# Minibinder design against a DUF7352 domain-containing protein

The target is a DUF7352 domain-containing protein from Gammaproteobacteria.

Target sequence: MIAMKTLHKFEVPLGSEGVDIELPQENTVRKVEYVVSVHTIFMWIEVEANAVLCDDKSKHHFRAYKTGDGIPEEAIHVGSAVDQYLPDAYHVYRTGPVN

Starting binder: SKAIDKLIKKVKDLIKNYRKHTRIESKSDLIDLFNEIANVAAVRVRKNPDLKSDEVLKELLDLLKSFAKEVGIELSEEDYEEFARKFKRYVKAQ

Predicted starting complex, target first:
Amino acid sequence: MIAMKTLHKFEVPLGSEGVDIELPQENTVRKVEYVVSVHTIFMWIEVEANAVLCDDKSKHHFRAYKTGDGIPEEAIHVGSAVDQYLPDAYHVYRTGPVN
Amino acid sequence: SKAIDKLIKKVKDLIKNYRKHTRIESKSDLIDLFNEIANVAAVRVRKNPDLKSDEVLKELLDLLKSFAKEVGIELSEEDYEEFARKFKRYVKAQ
């Protein structure tokens, strides 16, 4: 039986509040992209298909930082995106899980 | 059955959570969600003998048509046939 994965698209707001996302234990951020027309960051997270409908998820916090912003020491970089129209860059970090 | 009702509830929760974190504004956005639903629901059908694939497919299609109408995005019969074809393929994956 072949194990299946899936990719789920999430938005990360540009504000300092970030976003909390409930995710399976095994998850991988595969792409971060800034989309000018909607002024937001999209993030694609890969998970095991059999884990998507399970109840045993944990909360992860994702926040975009601009170059030069202070970033918590425990935060882990997951991707950066450059505004192709302007020289702005956004750097997405995660903290968690929080059970 | 209770097993199908439980699965459909979990898929509804998935859709609700999906809408919290991304917008659905185009046919492509909706198809992306449908592709995930076909995959994750099929995995449940493979693992649970109480879930009959034909019955689950019927309930999923009803749910997805209702959701497409709710979000104001019109899909063709071919789009729903593609969902069904994909779901059936995933149920039989080995």

Every structure and binding effect described here is computed, and none is measured.

1. We begin with E36L+V40S in the binder's second helix. E36 touches target T6 and hydrogen-bonds to H8, while V40 rests against target A49, V52 and L53. The pair is computed to be favorable and becomes the incumbent. L36 trades the hydrogen bond for contact with V52, and S40 keeps V52 and L53. Leucine may suit this partly nonpolar patch better than a charge, but the mutations' effects cannot be separated.

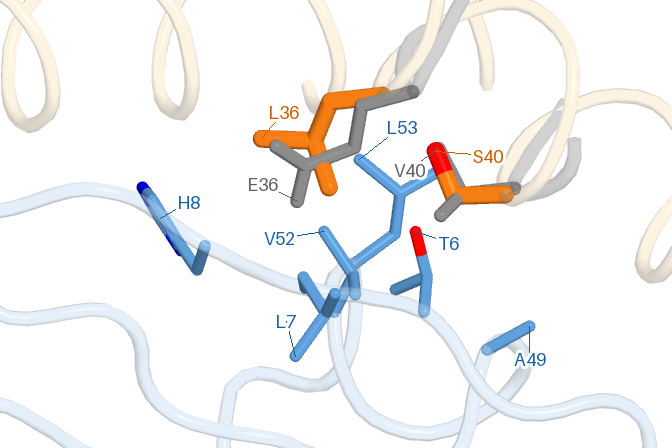
E36L+V40S near target T6, H8, V52 and L53, with old side chains gray, new ones orange and target residues blue. Each close-up shows one of several predicted models, with close polar atoms joined by dashes; the description keeps to bonds found in a majority of the models.

2. Next comes N39A+K47E, on the same helix. N39 touches target M4 and hydrogen-bonds to the K5 backbone; K47 grazes target N50. The change is computed to be favorable, and both mutations stay. A39 only brushes the target, while E47 meets its M1. A hydrogen bond has gone, so the contacts offer no clear explanation.

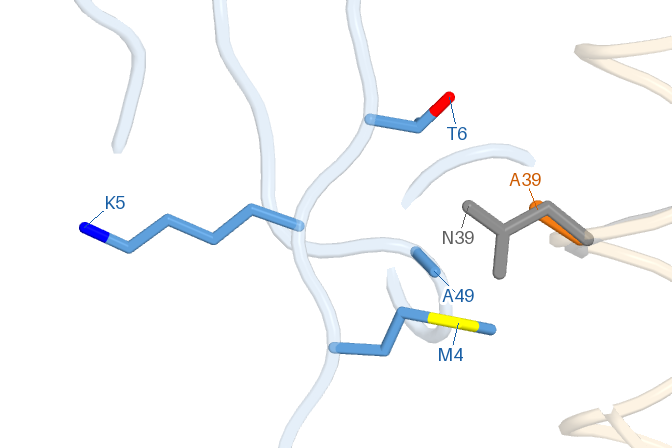
N39A beside target M4, K5, T6 and A49.

3. L14W enlarges a first-helix residue lying against target V52 and L53. This is computed to be neutral, so leucine remains. Tryptophan reaches target H8, F10 and K57 but leaves L53, and binder Y18, D32 and L36 lose contacts. Gains and losses may cancel.

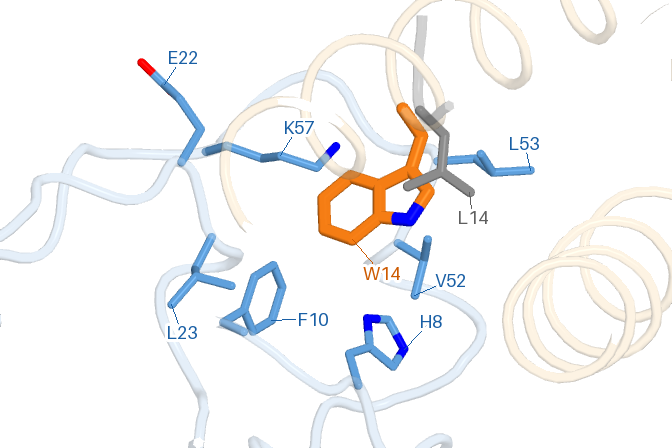
L14W among target H8, F10, V52, L53 and K57.

4. In the binder's first loop, E25S replaces a glutamate that skims target V38. The computed effect is negligible, and the incumbent stands. Serine makes no lasting contact, suggesting that little depends on this side chain.

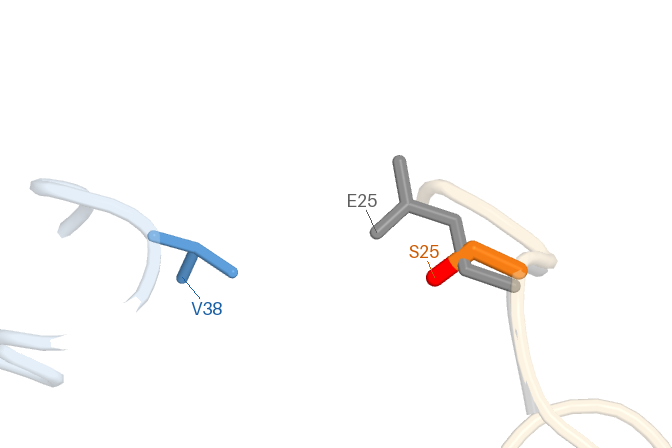
E25S near target V38.

5. S53A alters the binder's third helix, at a serine with no persistent target contact. It is computed to be favorable and joins the incumbent. Alanine makes no steady contact either. Its preference for helices might stabilize the binder, but the interface does not explain the gain.

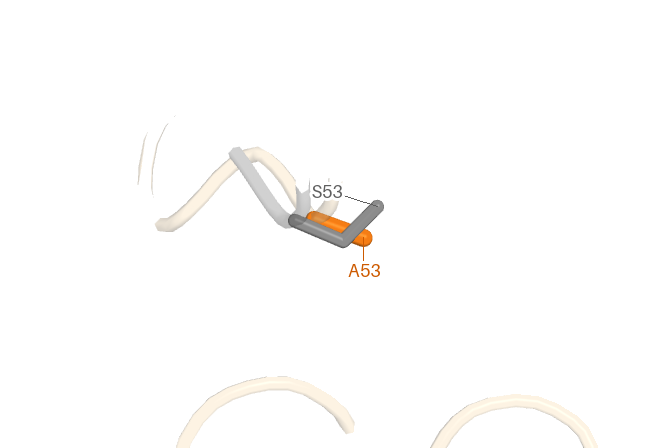
S53A, with no target residue close enough to draw.

6. A39N+S40V restores two starting residues. A39 lightly touches target M4, T6 and A49, and S40 contacts target V52 and L53. The reversal is computed to be unfavorable. N39 hydrogen-bonds to target K5 and T6, and V40 regains A49, but binder V11, R23 and L36 lose contacts. Smaller residues here may let the helix settle better.

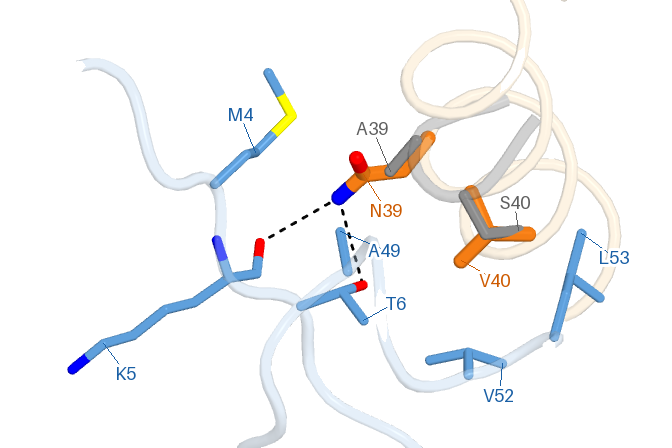
A39N+S40V near target M4, K5, T6, A49, V52 and L53.

7. R23M+D29Y removes two charges. Loop residue R23 touches target V38 and holds E11 by a salt bridge and a backbone hydrogen bond; D29, in the second helix, pairs with target K9. This candidate is computed to be strongly unfavorable. M23 hardly reaches E11, Y29 merely leans on K9, and binder T22 loses E11. The missing charge pairs are a likely cause.

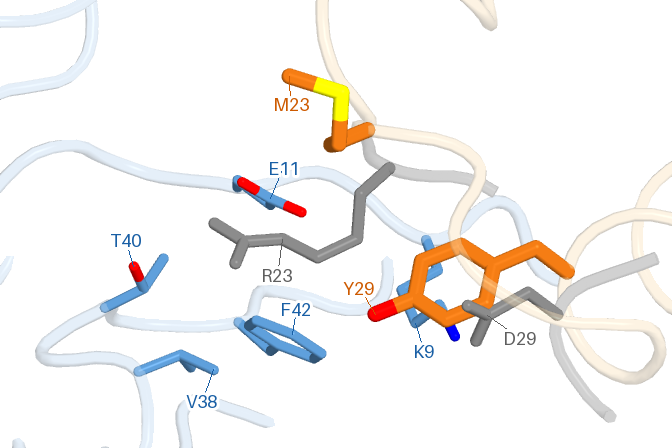
R23M+D29Y near target K9, E11 and V38.

8. T22S removes a methyl group from a loop residue that nestles against target E11 and hydrogen-bonds to it. The computed effect is strongly unfavorable. Serine bonds to the target's K9 backbone instead. Threonine's branch probably helps orient its hydroxyl toward E11.

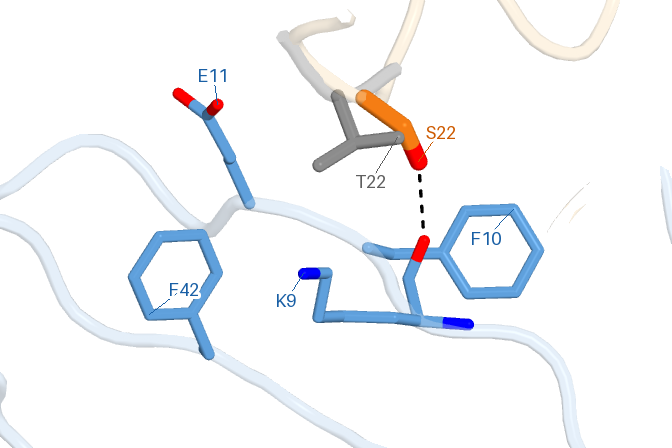
T22S beside target K9, F10 and E11.

9. N17F puts an aromatic ring on the first helix, where asparagine has no steady partner. The mutation is computed to be favorable and is carried forward. F17 lies against target H8, F10 and E22, plausibly covering strand surface that asparagine leaves unused.

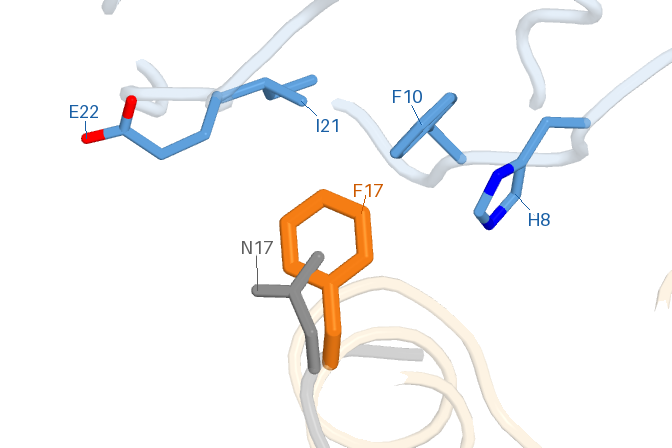
N17F facing target H8, F10, I21 and E22.

10. F17N+R46Q removes that ring from target H8, F10 and E22, and replaces a second-helix arginine that touches target M1 and hydrogen-bonds to the I2 backbone. Together they are computed to be strongly unfavorable. N17 has no stable contact, and Q46 just grazes I2. Losing the ring probably hurts, given the previous candidate, though R46's share is unknown.

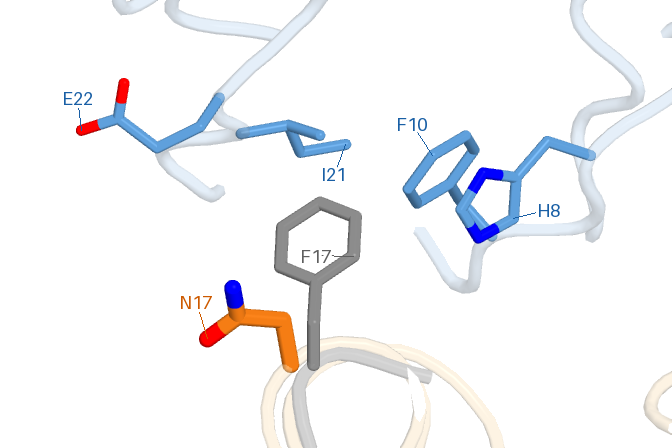
F17N facing target H8, F10, I21 and E22.

11. Y18F takes the hydroxyl off a first-helix tyrosine resting on target H8. The result is computed to be unfavorable. F18 keeps H8 and adds target F10, but binder F17 loses H8 and T22 loses E11. The hydroxyl may help position these neighbors indirectly.

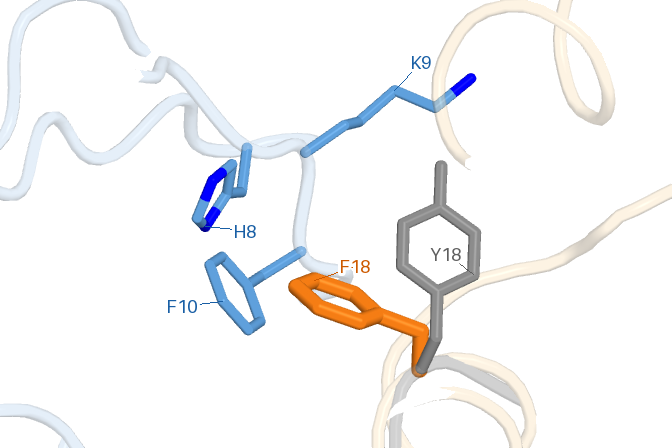
Y18F beside target H8, K9 and F10.

12. R23L changes the loop arginine alone. In this incumbent it holds target E11, touches V38 and hydrogen-bonds to T40. The swap is computed to be unfavorable. Leucine retains only the backbone bond to E11, and binder T22 lets go of E11, suggesting that arginine's reach and charge both matter.

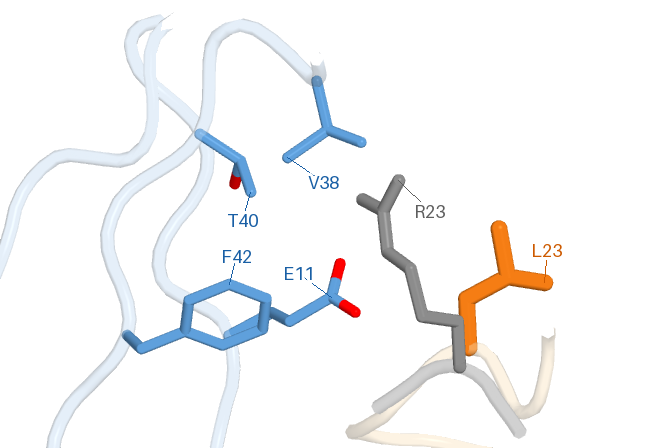
R23L near target E11, V38 and T40.

13. K10I+H21W changes two first-helix residues. K10 forms a salt bridge with target D55; H21 sits against target F10 and I21 and bonds backbone to backbone with E11. The combination is computed to be strongly unfavorable. The model cannot place the binder reliably, so we cannot read new contacts. Lost charge or added bulk could be responsible.

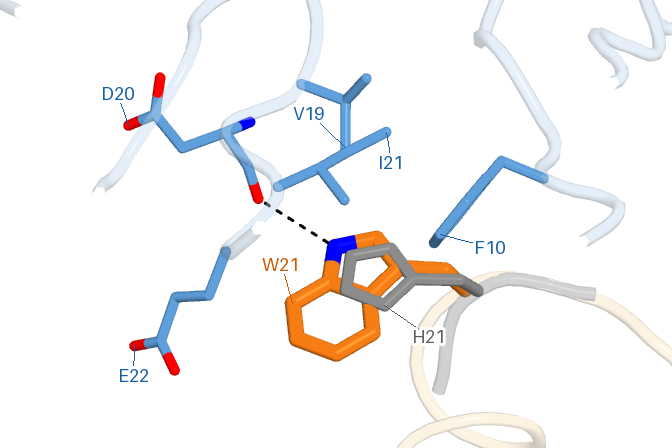
H21W near target F10, V19, D20, I21 and E22.

14. H21Y+E47L replaces the histidine beside target F10, E11 and I21, and a glutamate now brushing target N50. This is computed to be unfavorable. Y21 keeps those contacts, adds target V19 and hydrogen-bonds to the D20 backbone. L47 stays marginal, and binder R46 loses target M1. The extra contacts evidently do not compensate, and the cause is unclear.

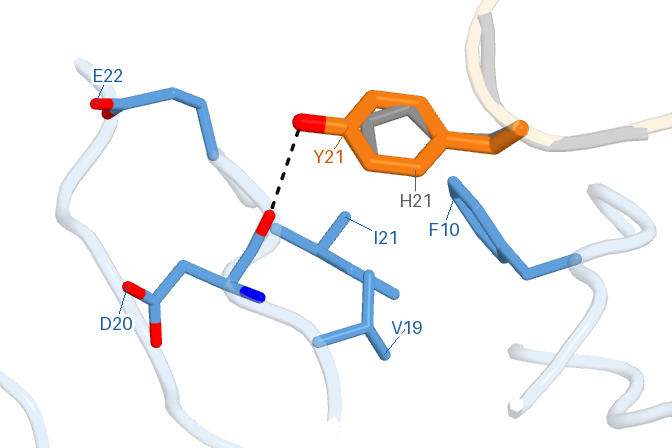
H21Y near target F10, V19, D20 and I21.

15. E47I+Y90W changes that same glutamate near target N50, and a fourth-helix tyrosine lying on target M4. The computed outcome is unfavorable. I47 reaches target M1 and W90 keeps M4, while binder F17 loses target H8 and T22 loses E11. The cost may lie in those distant shifts.

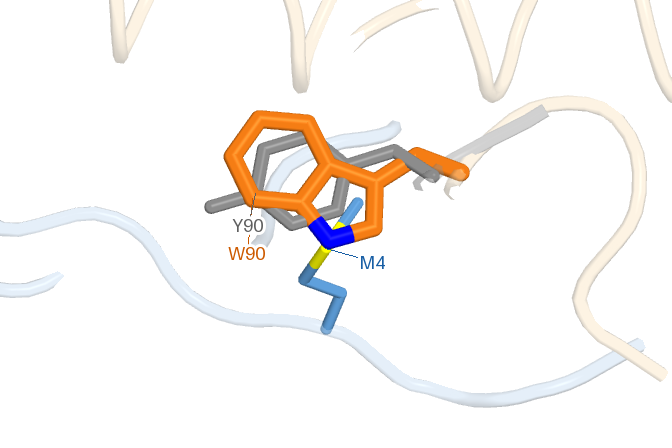
Y90W beside target M4.

16. V43F enlarges a second-helix valine that meets target N50. The substitution is computed to be unfavorable. Phenylalanine keeps N50 and adds target M1, so the contacts leave the penalty unexplained; the ring may simply fit poorly.

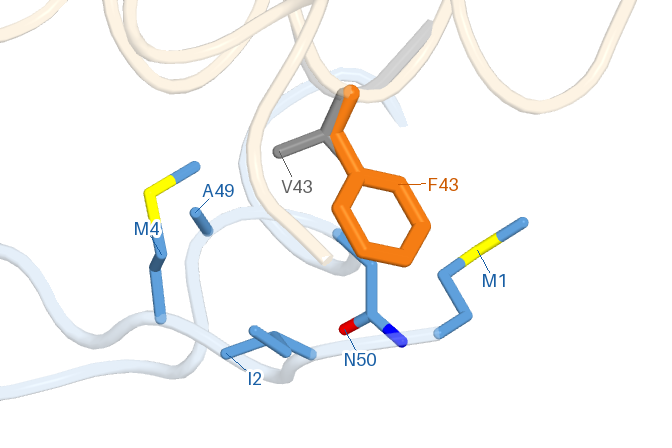
V43F near target M1 and N50.

17. L14Y+R23F places rings where leucine touches target V52 and L53, and where arginine engages target E11, V38 and T40. This pair is computed to be strongly unfavorable. Y14 hydrogen-bonds to target H8, which binder F17 and Y18 both lose. F23 keeps only its backbone bond. Competition for H8 may compound the lost salt bridge.

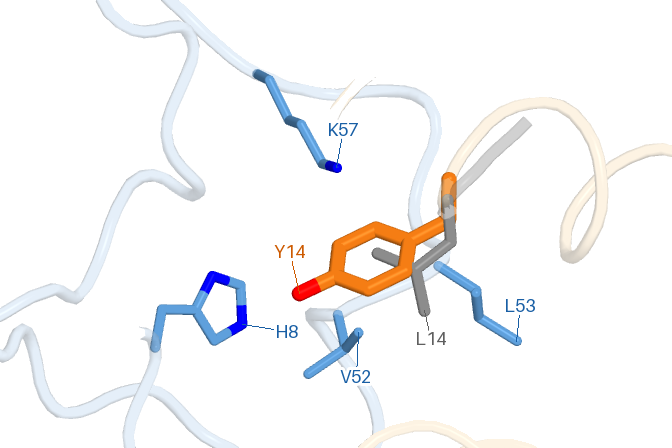
L14Y among target H8, V52 and L53.

18. L36F enlarges the second-helix leucine set against target T6, H8 and V52. It is computed to be strongly unfavorable. Phenylalanine has the same partners, while binder T22 sits less closely against target E11. A rigid ring may crowd a site that accommodates leucine.

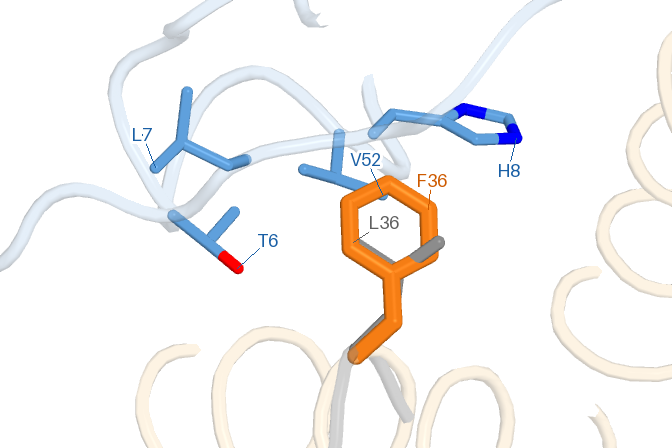
L36F against target T6, H8 and V52.

19. L14I+H21Y changes the leucine on target V52 and L53, and the histidine by target F10, E11 and I21. The computed effect is strongly unfavorable. I14 keeps its partners and Y21 again adds target V19 and D20, but binder D32 loses its salt bridge to target K9 and T22 loosens against E11. Either mutation could be shifting the helix.

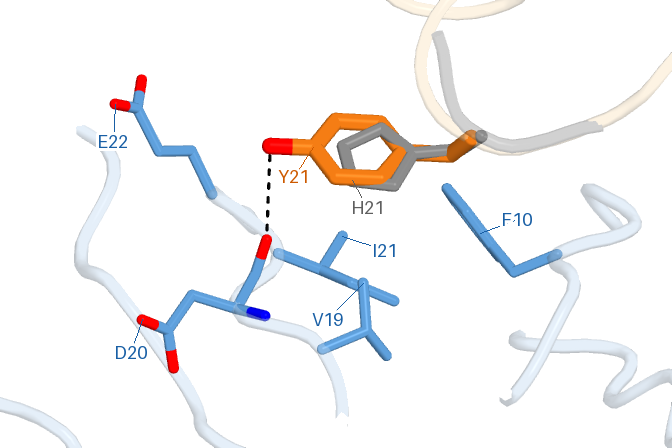
H21Y beside target F10, V19, D20 and I21.

The best design is therefore candidate 9, carrying N17F+E36L+N39A+V40S+K47E+S53A. It is computed to be far more favorable than the start, with a confidently predicted interface.

Final binder: SKAIDKLIKKVKDLIKFYRKHTRIESKSDLIDLFNLIAASAAVRVRENPDLKADEVLKELLDLLKSFAKEVGIELSEEDYEEFARKFKRYVKAQ

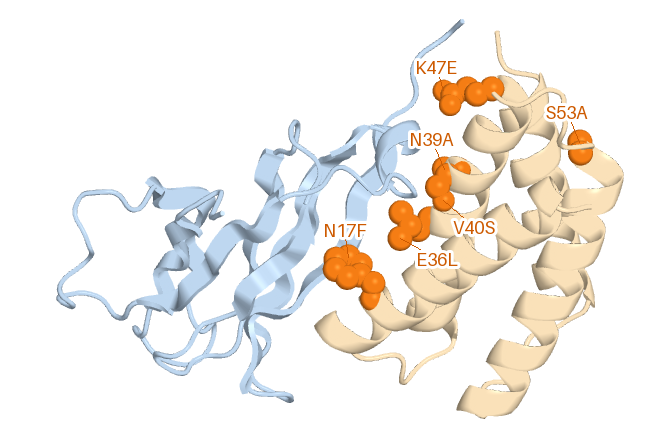
The final complex, with the target pale blue, the binder pale orange and changed side chains as orange spheres.

So what does this target want? The predictions favor a precise polar fit around target E11: the backbone of binder H21, threonine at 22 and arginine at 23. They also favor designs retaining D29 and D32 opposite target K9, K10 opposite target D55, and R46 by the target's N-terminus, although none of these is tested alone.

Around target H8 and F10, the predictions favor phenylalanine at binder position 17 and tyrosine at 18. Near the target's A49–L53 stretch, they favor modest side chains: leucine at 14 and 36, valine at 43, and the small A39 and S40 together. Binder R44 on target L53 and Y90 on target M4 complete the interface.

The modelled results argue against uncharged replacements at 23, serine at 22, and phenylalanine at 36 or 43. Larger rings at 21 also appear only in unfavorable pairs. In these predictions, added bulk helps where it covers unused surface, and seldom where a residue already fits.